Interface chemistry of a nanobody designed against an archaeal aromatic ring hydroxylase

A loop tryptophan, with prolines and other nonpolar residues around it, was the most distinctive feature of the site studied on the target, an archaeal aromatic ring hydroxylase (possibly just one domain of it). All structures and outcomes described here were predicted by a model, and none was tested in the laboratory.

Target sequence: MVDKDTVLEKLKEVYDPEIPFNIVDLGFIRDVVIDENGNVTVKMVLTSPFCPMMRYIIGNIKSKVREIKGVNEVNVVILDERWNPDMMSDEVKKKLGFTD

Starting nanobody sequence: EVQLVESGGGLVQPGGSLRLSCAASGSSFRTYYNAWYRQAPGKGRELVAGISSKGNIRYADSVKGRFTISRDNAKNTLYLQMNSLRPEDTAVYYCAFLVFEYDSGGWRYYWGQGTLVTVSS

Co-folded model of the target and the binder:
């Protein structure tokens, strides 16, 4: 059975085309929901309302998550919450040098 | 749209110095983070130095004590002073700005086109 941690580790292979970190460490991924049938819903946020790279990132998410054994359908839901830099992981913030 | 233009690269001997500049122009924005990256041939792009909106600074271990990042907010210009240059510092250097762009209402990470630094005898 597919679990959330396996999906999150796979999503670390997906990178933002502008910001040189994976979408999990950037804080784009807010939740992962998996049902009994192996259907995966990835809930994410965007950096702006008119992100031209949205379809590219969504396509990569679906492609990567489908590589996981036991995954059936993959859905991506864009949340109303807007991304901000404070959503980046502590590790990324530390690497960038702006940990307070 | 914001454009970043690097300058100041060139050929220099080991032990020499260069000062890179990165000037921002275009749309109004609020800066969150500025950085210098470099990319040697056949390698990935790596962080060299970064400076936050609050003034916190970080350097890659390989450049600590030799490079100094600074910024002039009045001129929207980022600088990298590179001293005691070594052949392994040879790379294309890129500046990058993480900003909130008022016209788009969103966060953007802008890159310059790069400036070549060659350290060779």
């Amino acid at each position: 059975m597919v679990d959330k941690d396996t999906v999150l580790e796979k999503l670390k292979e997906v990178y933002d085309p502008e910001i040189p970190f994976n979408i999990v460490d950037l804080g784009f991924i807010r939740d992962v929901v998996i049902d009994e049938n192996g259907n995966v819903t990835v809930k994410m946020v965007l950096t702006s309302p008119f992100c031209p790279m949205m379809r590219y990132i969504i396509g990569n998410i679906k492609s990567k998550v489908r590589e996981i054994k036991g995954v059936n359908e993959v859905n991506v839901v864009i949340l109303d919450e807007r991304w901000n830099p404070d959503m980046m992981s502590d590790e990324v913030k530390k690497k960038l040098g702006f940990t307070d | 749209e914001v454009q970043l233009v690097e300058s100041g690269g060139g050929l220099v001997q080991p032990g020499g110095s260069l000062r890179l500049s990165c000037a921002a122009s275009g749309s109004s924005f609020r800066t969150y983070y500025n950085a210098w990256y470099r990319q040697a041939p056949g390698k990935g792009r790596e962080l060299v130095a970064g400076i936050s909106s609050k003034g916190n600074i970080r350097y890659a271990d390989s450049v600590k004590g030799r490079f100094t990042i600074s910024r002039d907010n009045a001129k929207n210009t980022l600088y990298l002073q590179m001293n005691s240059l070594r052949p392994e510092d040879t790379a294309v250097y890129y500046c990058a700005f993480l900003v909130f762009e008022y016209d788009s209402g969103g966060w953007r990470y802008y890159w310059g086109q790069g400036t070549l630094v060659t350290v060779s005898s």

Residues were numbered sequentially along each chain, not by an antibody convention. A script made each candidate by editing the parent, the best binder design up to that point.

1. L98W changed a CDR3 leucine that rested against target Pro85. The candidate ranked far better and became the parent. Trp98 reached target Ile19, Leu26, Trp83, Met88 and Leu96, suggesting that the indole filled a hydrophobic hollow that leucine was too small to span.

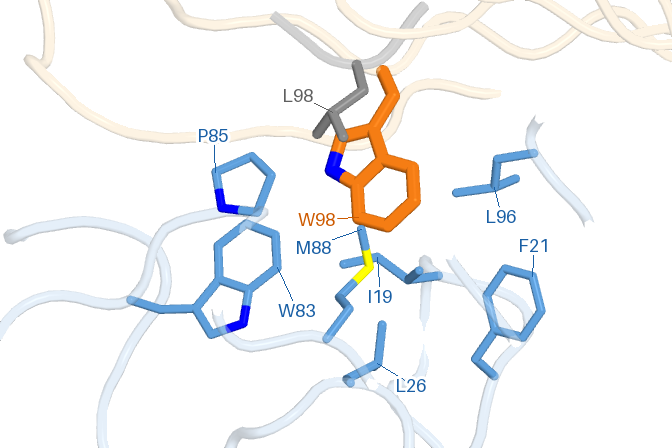
L98W, with the old side chain in gray, the new one in orange and target residues, including Ile19, Trp83 and Met88, in blue. Throughout, dashed lines are the polar contacts of just the one model drawn; the text follows the consensus of the predictions, so the two can differ.

2. W98L+Y109M replaced that tryptophan along with CDR3 Tyr109, which lay over target Glu18, Ile19 and Pro20. Predicted binding was weaker. Leu98 touched only target Pro85, and Met109 missed target Pro20, so reduced packing at either position may have contributed.

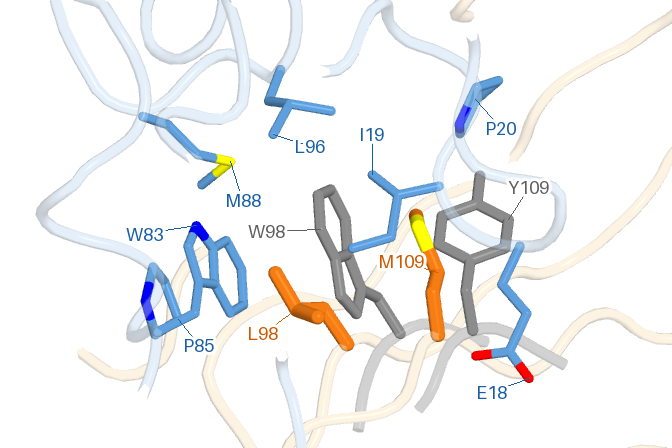
W98L+Y109M near target Ile19, Pro20, Trp83 and Pro85.

3. R58E reversed the charge of a CDR2 arginine that hydrogen-bonded to the target backbone at Lys94 and Thr99. By the model, this candidate was far less likely to bind. It could not be placed reliably on the target, plausibly because glutamate cannot donate hydrogen bonds to backbone carbonyls as arginine does.

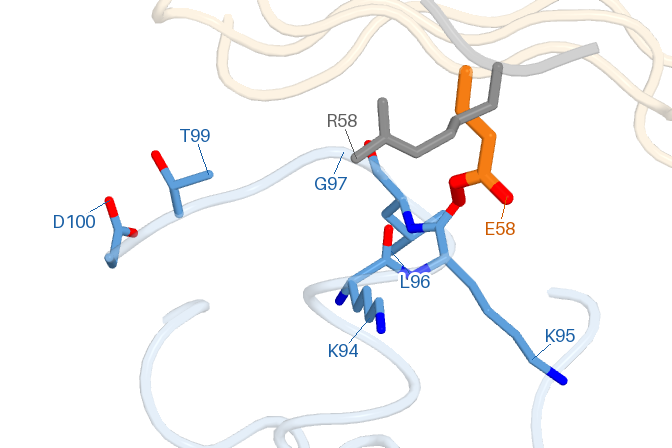
R58E beside target Lys94, Thr99 and Asp100.

4. K54Y+R58D altered the same arginine and CDR2 Lys54, which leaned on target Phe98 and hydrogen-bonded to its backbone. The pair ranked far worse, and no dependable complex emerged. An acid at position 58 may have been enough to explain this, although the share of Tyr54 was not isolated.

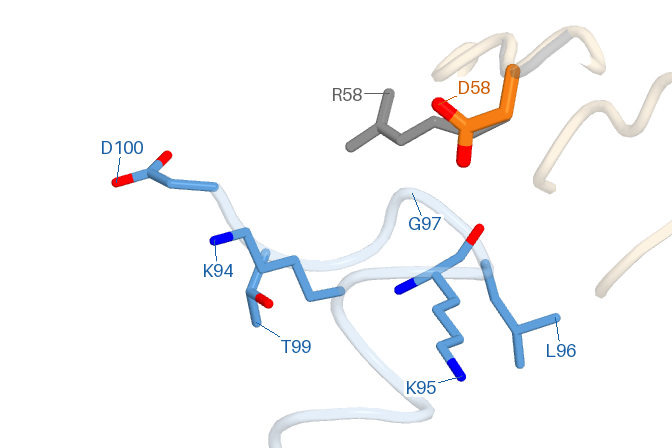
R58D laid onto the parent's pose, near target Lys94 and Thr99.

5. Y109G removed the ring that covered target Glu18, Ile19 and Pro20. The result was a much poorer predicted binder. Gly109 made no lasting contact, the nanobody shifted, and its framework Tyr37 left target Pro20. The ring had probably helped to seat this whole side of the interface.

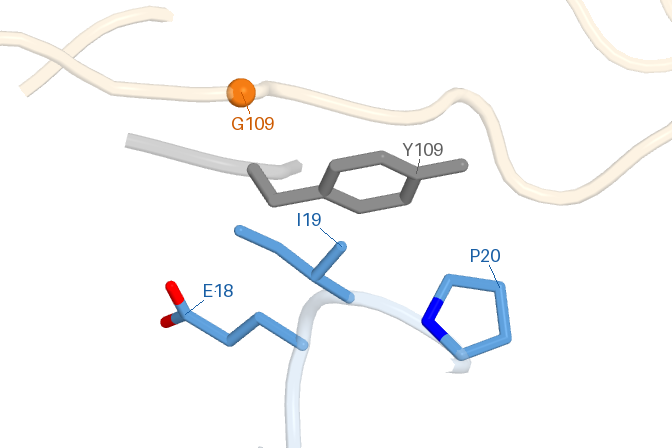
Y109G opposite target Glu18, Ile19 and Pro20.

6. Y33K+S104I changed CDR1 Tyr33, which contacted target Leu96, and CDR3 Ser104, which only grazed target Pro49. Predicted binding was far weaker, and the binding geometry was uncertain. A charge beside the nonpolar leucine was a plausible cause, but an effect of Ile104 could not be excluded.

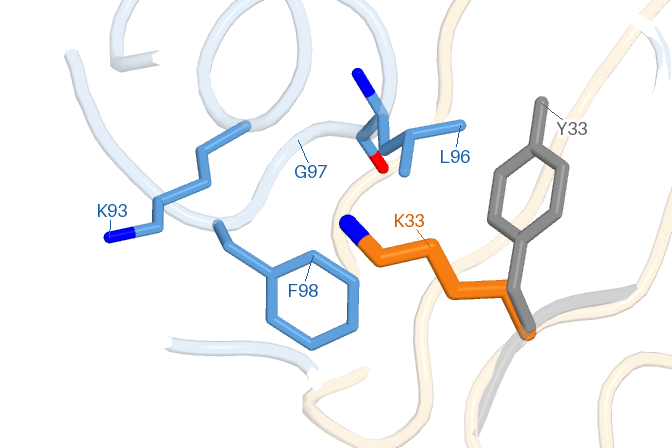
Y33K laid onto the parent's pose, near target Leu96 and Phe98.

7. Y32L+Y109W replaced CDR1 Tyr32, which touched target Pro85, Met88 and Phe98, and Tyr109, over target Glu18 to Pro20. This candidate was expected to be a stronger binder and became the parent, with Trp98 carried forward. Leu32 kept target Pro85 and Phe98, while Trp109 met the same residues as the tyrosine had. The broader ring may have covered them more fully, though neither edit could be credited alone.

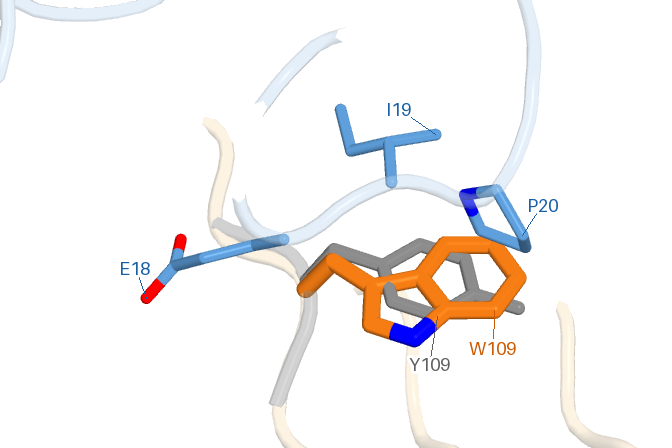
Y109W opposite target Glu18, Ile19 and Pro20.

8. L32M+W98E changed the leucine beside target Pro85 and Phe98 and the tryptophan among target Ile19, Leu26, Trp83 and Met88. It ranked far worse, yielding no trustworthy pose. The cost of burying a carboxylate among nonpolar side chains seemed a likelier cause than the conservative methionine edit.

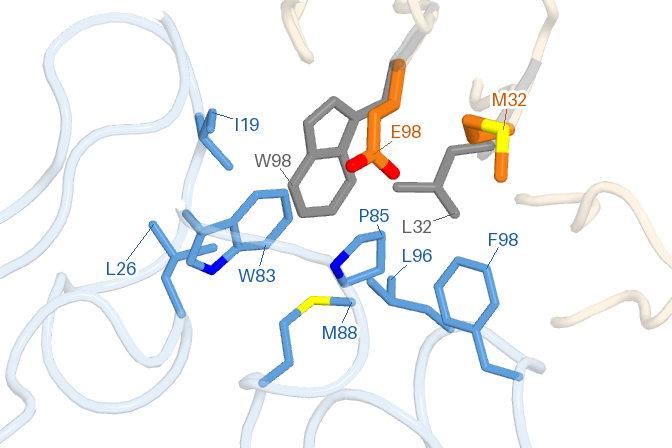
L32M+W98E laid onto the parent's pose, near target Trp83, Pro85 and Met88.

9. S52L+W109L edited CDR2 Ser52, which sat against target Gly97 and Phe98 and hydrogen-bonded to the glycine backbone, and Trp109, over target Glu18 to Pro20. The model judged binding far less likely and settled on no clear arrangement. Leucine could have crowded the backbone at position 52, where it also lacked a hydroxyl, or offered too little surface at 109.

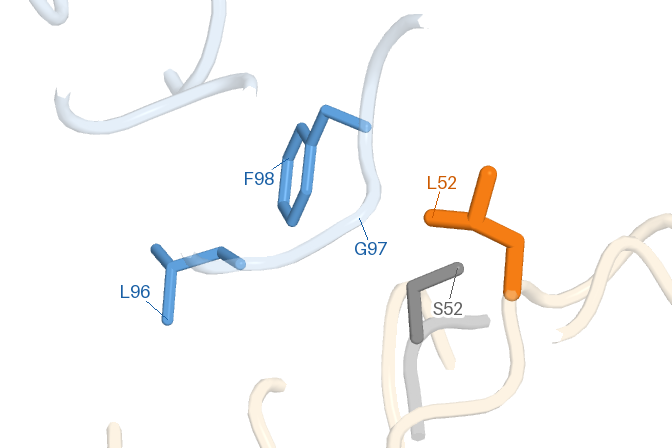
S52L beside target Leu96, Gly97 and Phe98.

10. R58Y put an aromatic ring in place of the arginine bonded to the backbone of target Lys94 and Thr99. The candidate was a poorer predicted binder. Tyr58 merely brushed target Lys95, which suggested that bulk could not substitute for the reach and hydrogen bonding of arginine.

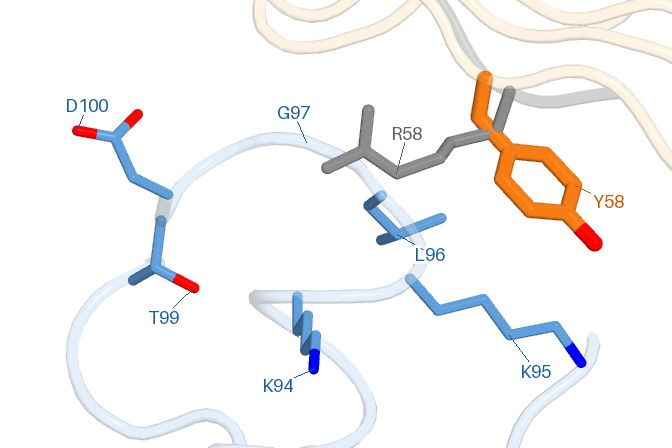
R58Y beside target Lys94, Lys95 and Thr99.

11. N56A shortened a CDR2 asparagine that touched target Gly97 and hydrogen-bonded to its backbone. Predicted binding was essentially unchanged, and the parent was kept. Ala56 retained the contact without the bond, and binder Arg58 lost its bond to target Thr99. Neither bond appeared essential.

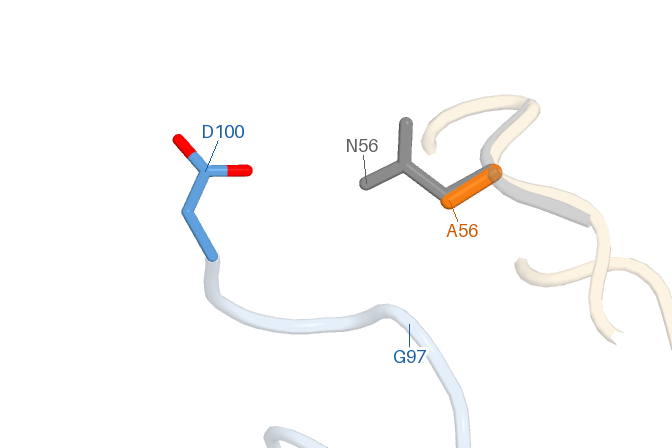
N56A near target Gly97 and Asp100.

12. L32W+K54Q enlarged the leucine next to target Pro85 and Phe98 and replaced the lysine bonded to the backbone of that phenylalanine. It ranked worse. Trp32 added contacts with target Met88 and Leu96, but Gln54 lacked the hydrogen bond and binder Ser52 no longer packed against target Gly97. A looser CDR2, or crowding by the indole, may have outweighed the added surface.

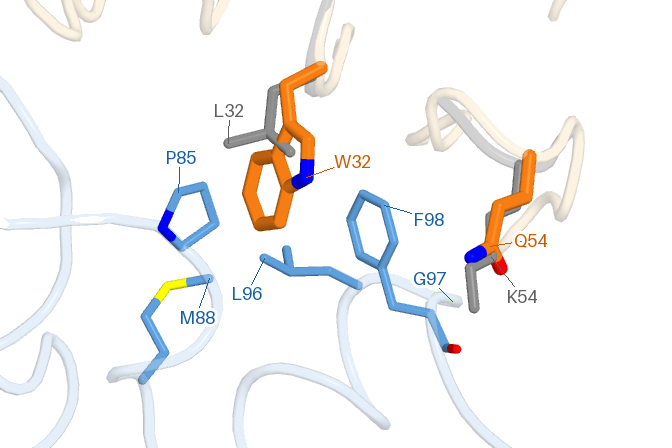
L32W+K54Q near target Pro85, Met88, Leu96 and Phe98.

13. L32Y+W98L restored the starting residues beside target Pro85 and Phe98 and in the hollow around target Trp83. Predicted binding was much weaker. Tyr32 hydrogen-bonded to target Asp86, while Leu98 reached only target Trp83 and Pro85. Given the effect of L98W alone, the underfilled hollow was the probable cause.

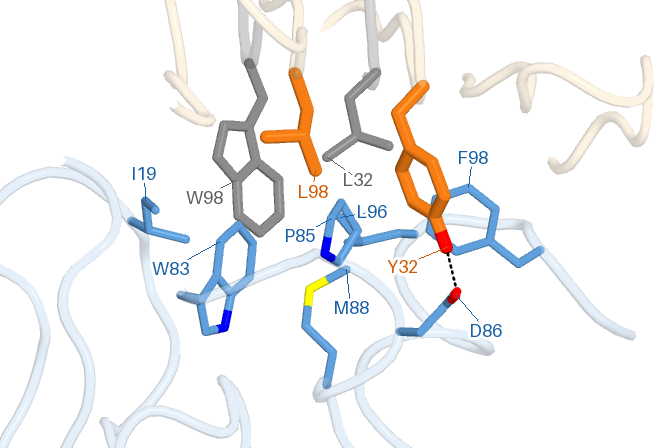
L32Y+W98L near target Trp83, Pro85 and Asp86.

14. W98L+G106T combined the same edit in the hollow with a change to CDR3 Gly106, which lightly touched target Thr47, Ser48 and Pro49. This was expected to be a far weaker binder. Thr106 met target Arg82, but position 98 again lost target Ile19, Leu26 and Met88, a loss that the new contact apparently could not offset.

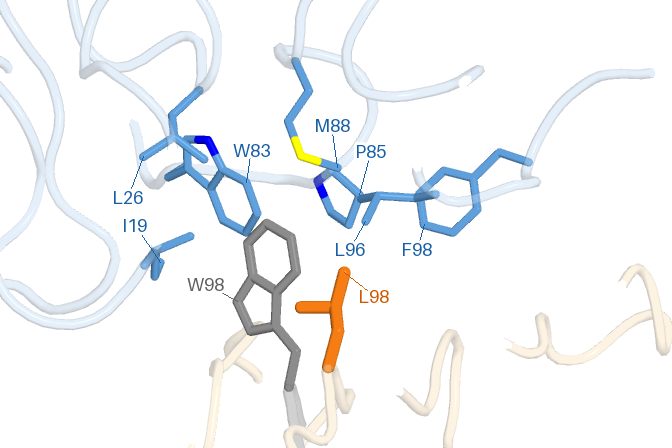
W98L among target Ile19, Leu26, Trp83 and Met88.

15. Y33F took the hydroxyl from the tyrosine lying against target Leu96 and Phe98. The candidate ranked about level with the parent and was not adopted. Phe33 kept both contacts, implying that the ring did the useful work.

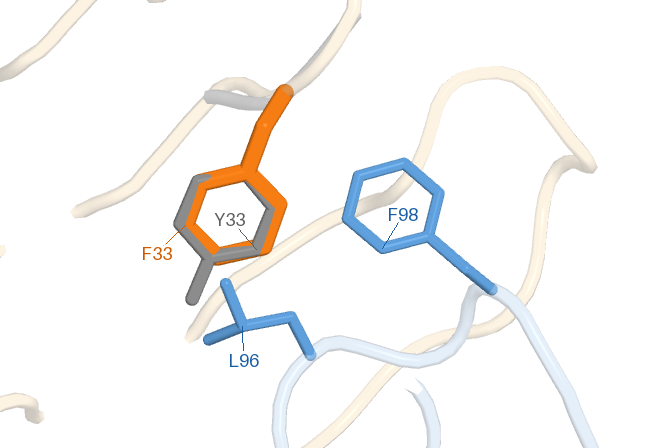
Y33F beside target Leu96 and Phe98.

16. L32F+W107Y changed Leu32, beside target Pro85 and Phe98, and CDR3 Trp107, which rested on target Trp83 and Pro85 and hydrogen-bonded through its backbone to target Thr47. Predicted binding stayed about the same, so the parent remained. Tyr107 preserved those interactions, and Phe32 added target Met88. Both positions seemed to tolerate some variation in hydrophobic shape.

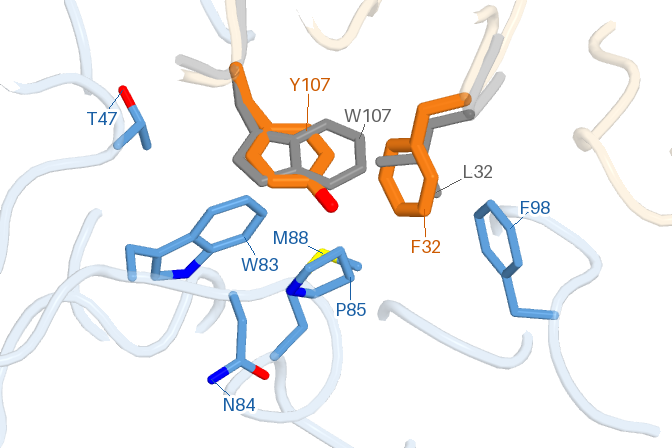
L32F+W107Y near target Thr47, Trp83, Pro85 and Phe98.

17. Y33M+R58G replaced the ring on target Leu96 and Phe98 and the arginine bonded to target Lys94 and Thr99. A far poorer predicted binder resulted. Met33 kept both of its partners, whereas Gly58 had no stable contact, and binder Ser52 and Lys54 lost their bonds to the target backbone. Removing arginine may have loosened CDR2 as a whole, though methionine could have contributed.

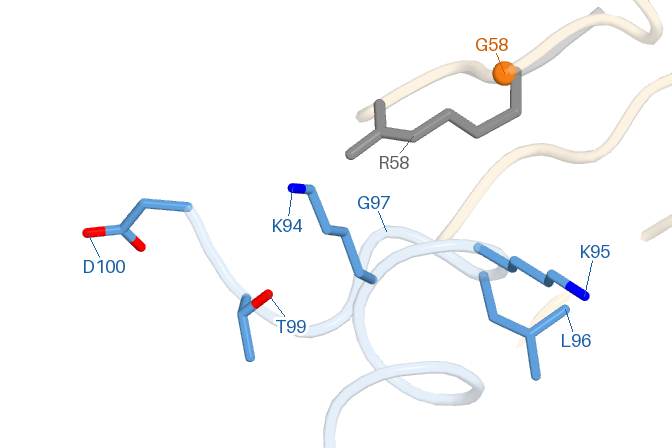
R58G beside target Lys94, Gly97 and Thr99.

18. N56S+W107N edited the asparagine bonded to target Gly97 and the tryptophan against target Thr47, Trp83 and Pro85. It ranked far worse and had no reliable placement. Since position 56 had tolerated alanine and position 107 tyrosine, loss of aromatic packing at 107 was the likelier explanation.

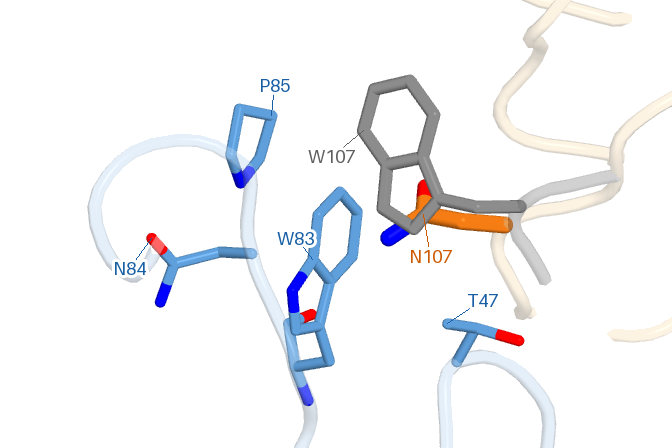
W107N near target Thr47, Trp83 and Pro85.

The best design was candidate 7, which carried Y32L+L98W+Y109W. It ranked far better than the starting nanobody, and its interface was predicted with confidence.

Final nanobody sequence: EVQLVESGGGLVQPGGSLRLSCAASGSSFRTLYNAWYRQAPGKGRELVAGISSKGNIRYADSVKGRFTISRDNAKNTLYLQMNSLRPEDTAVYYCAFWVFEYDSGGWRWYWGQGTLVTVSS

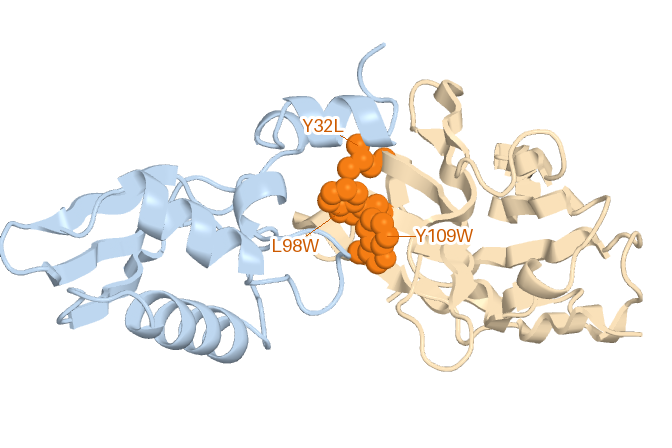
The final complex, with the target in pale blue, the binder in pale orange and the side chains changed by Y32L+L98W+Y109W as orange spheres.

Above all, the predictions favored tryptophan at binder position 98, in the hollow formed by target Ile19, Leu26, Trp83 and Met88. They also favored aromatic rings at 109, over target Glu18 to Pro20, and at 107, against target Trp83 and Pro85. In CDR1, leucine or phenylalanine served at 32, and tyrosine or phenylalanine at 33. Along the target backbone from Lys94 to Thr99, the preference was for hydrogen-bond donors in CDR2, most clearly Arg58 and more tentatively Ser52 and Lys54, while Asn56 was replaceable. The salt bridge from binder Arg108 to target Glu18, and the packing of framework Tyr37 and Trp111 against target Pro20, were present but never probed.

The predictions disfavored an acid or other loss of hydrogen bonding at 58, a smaller side chain at 98, and removal of the ring at 109. On the weaker evidence of paired edits, they also argued against charge at 33 or 98, bulk at 52, and a small polar residue at 107.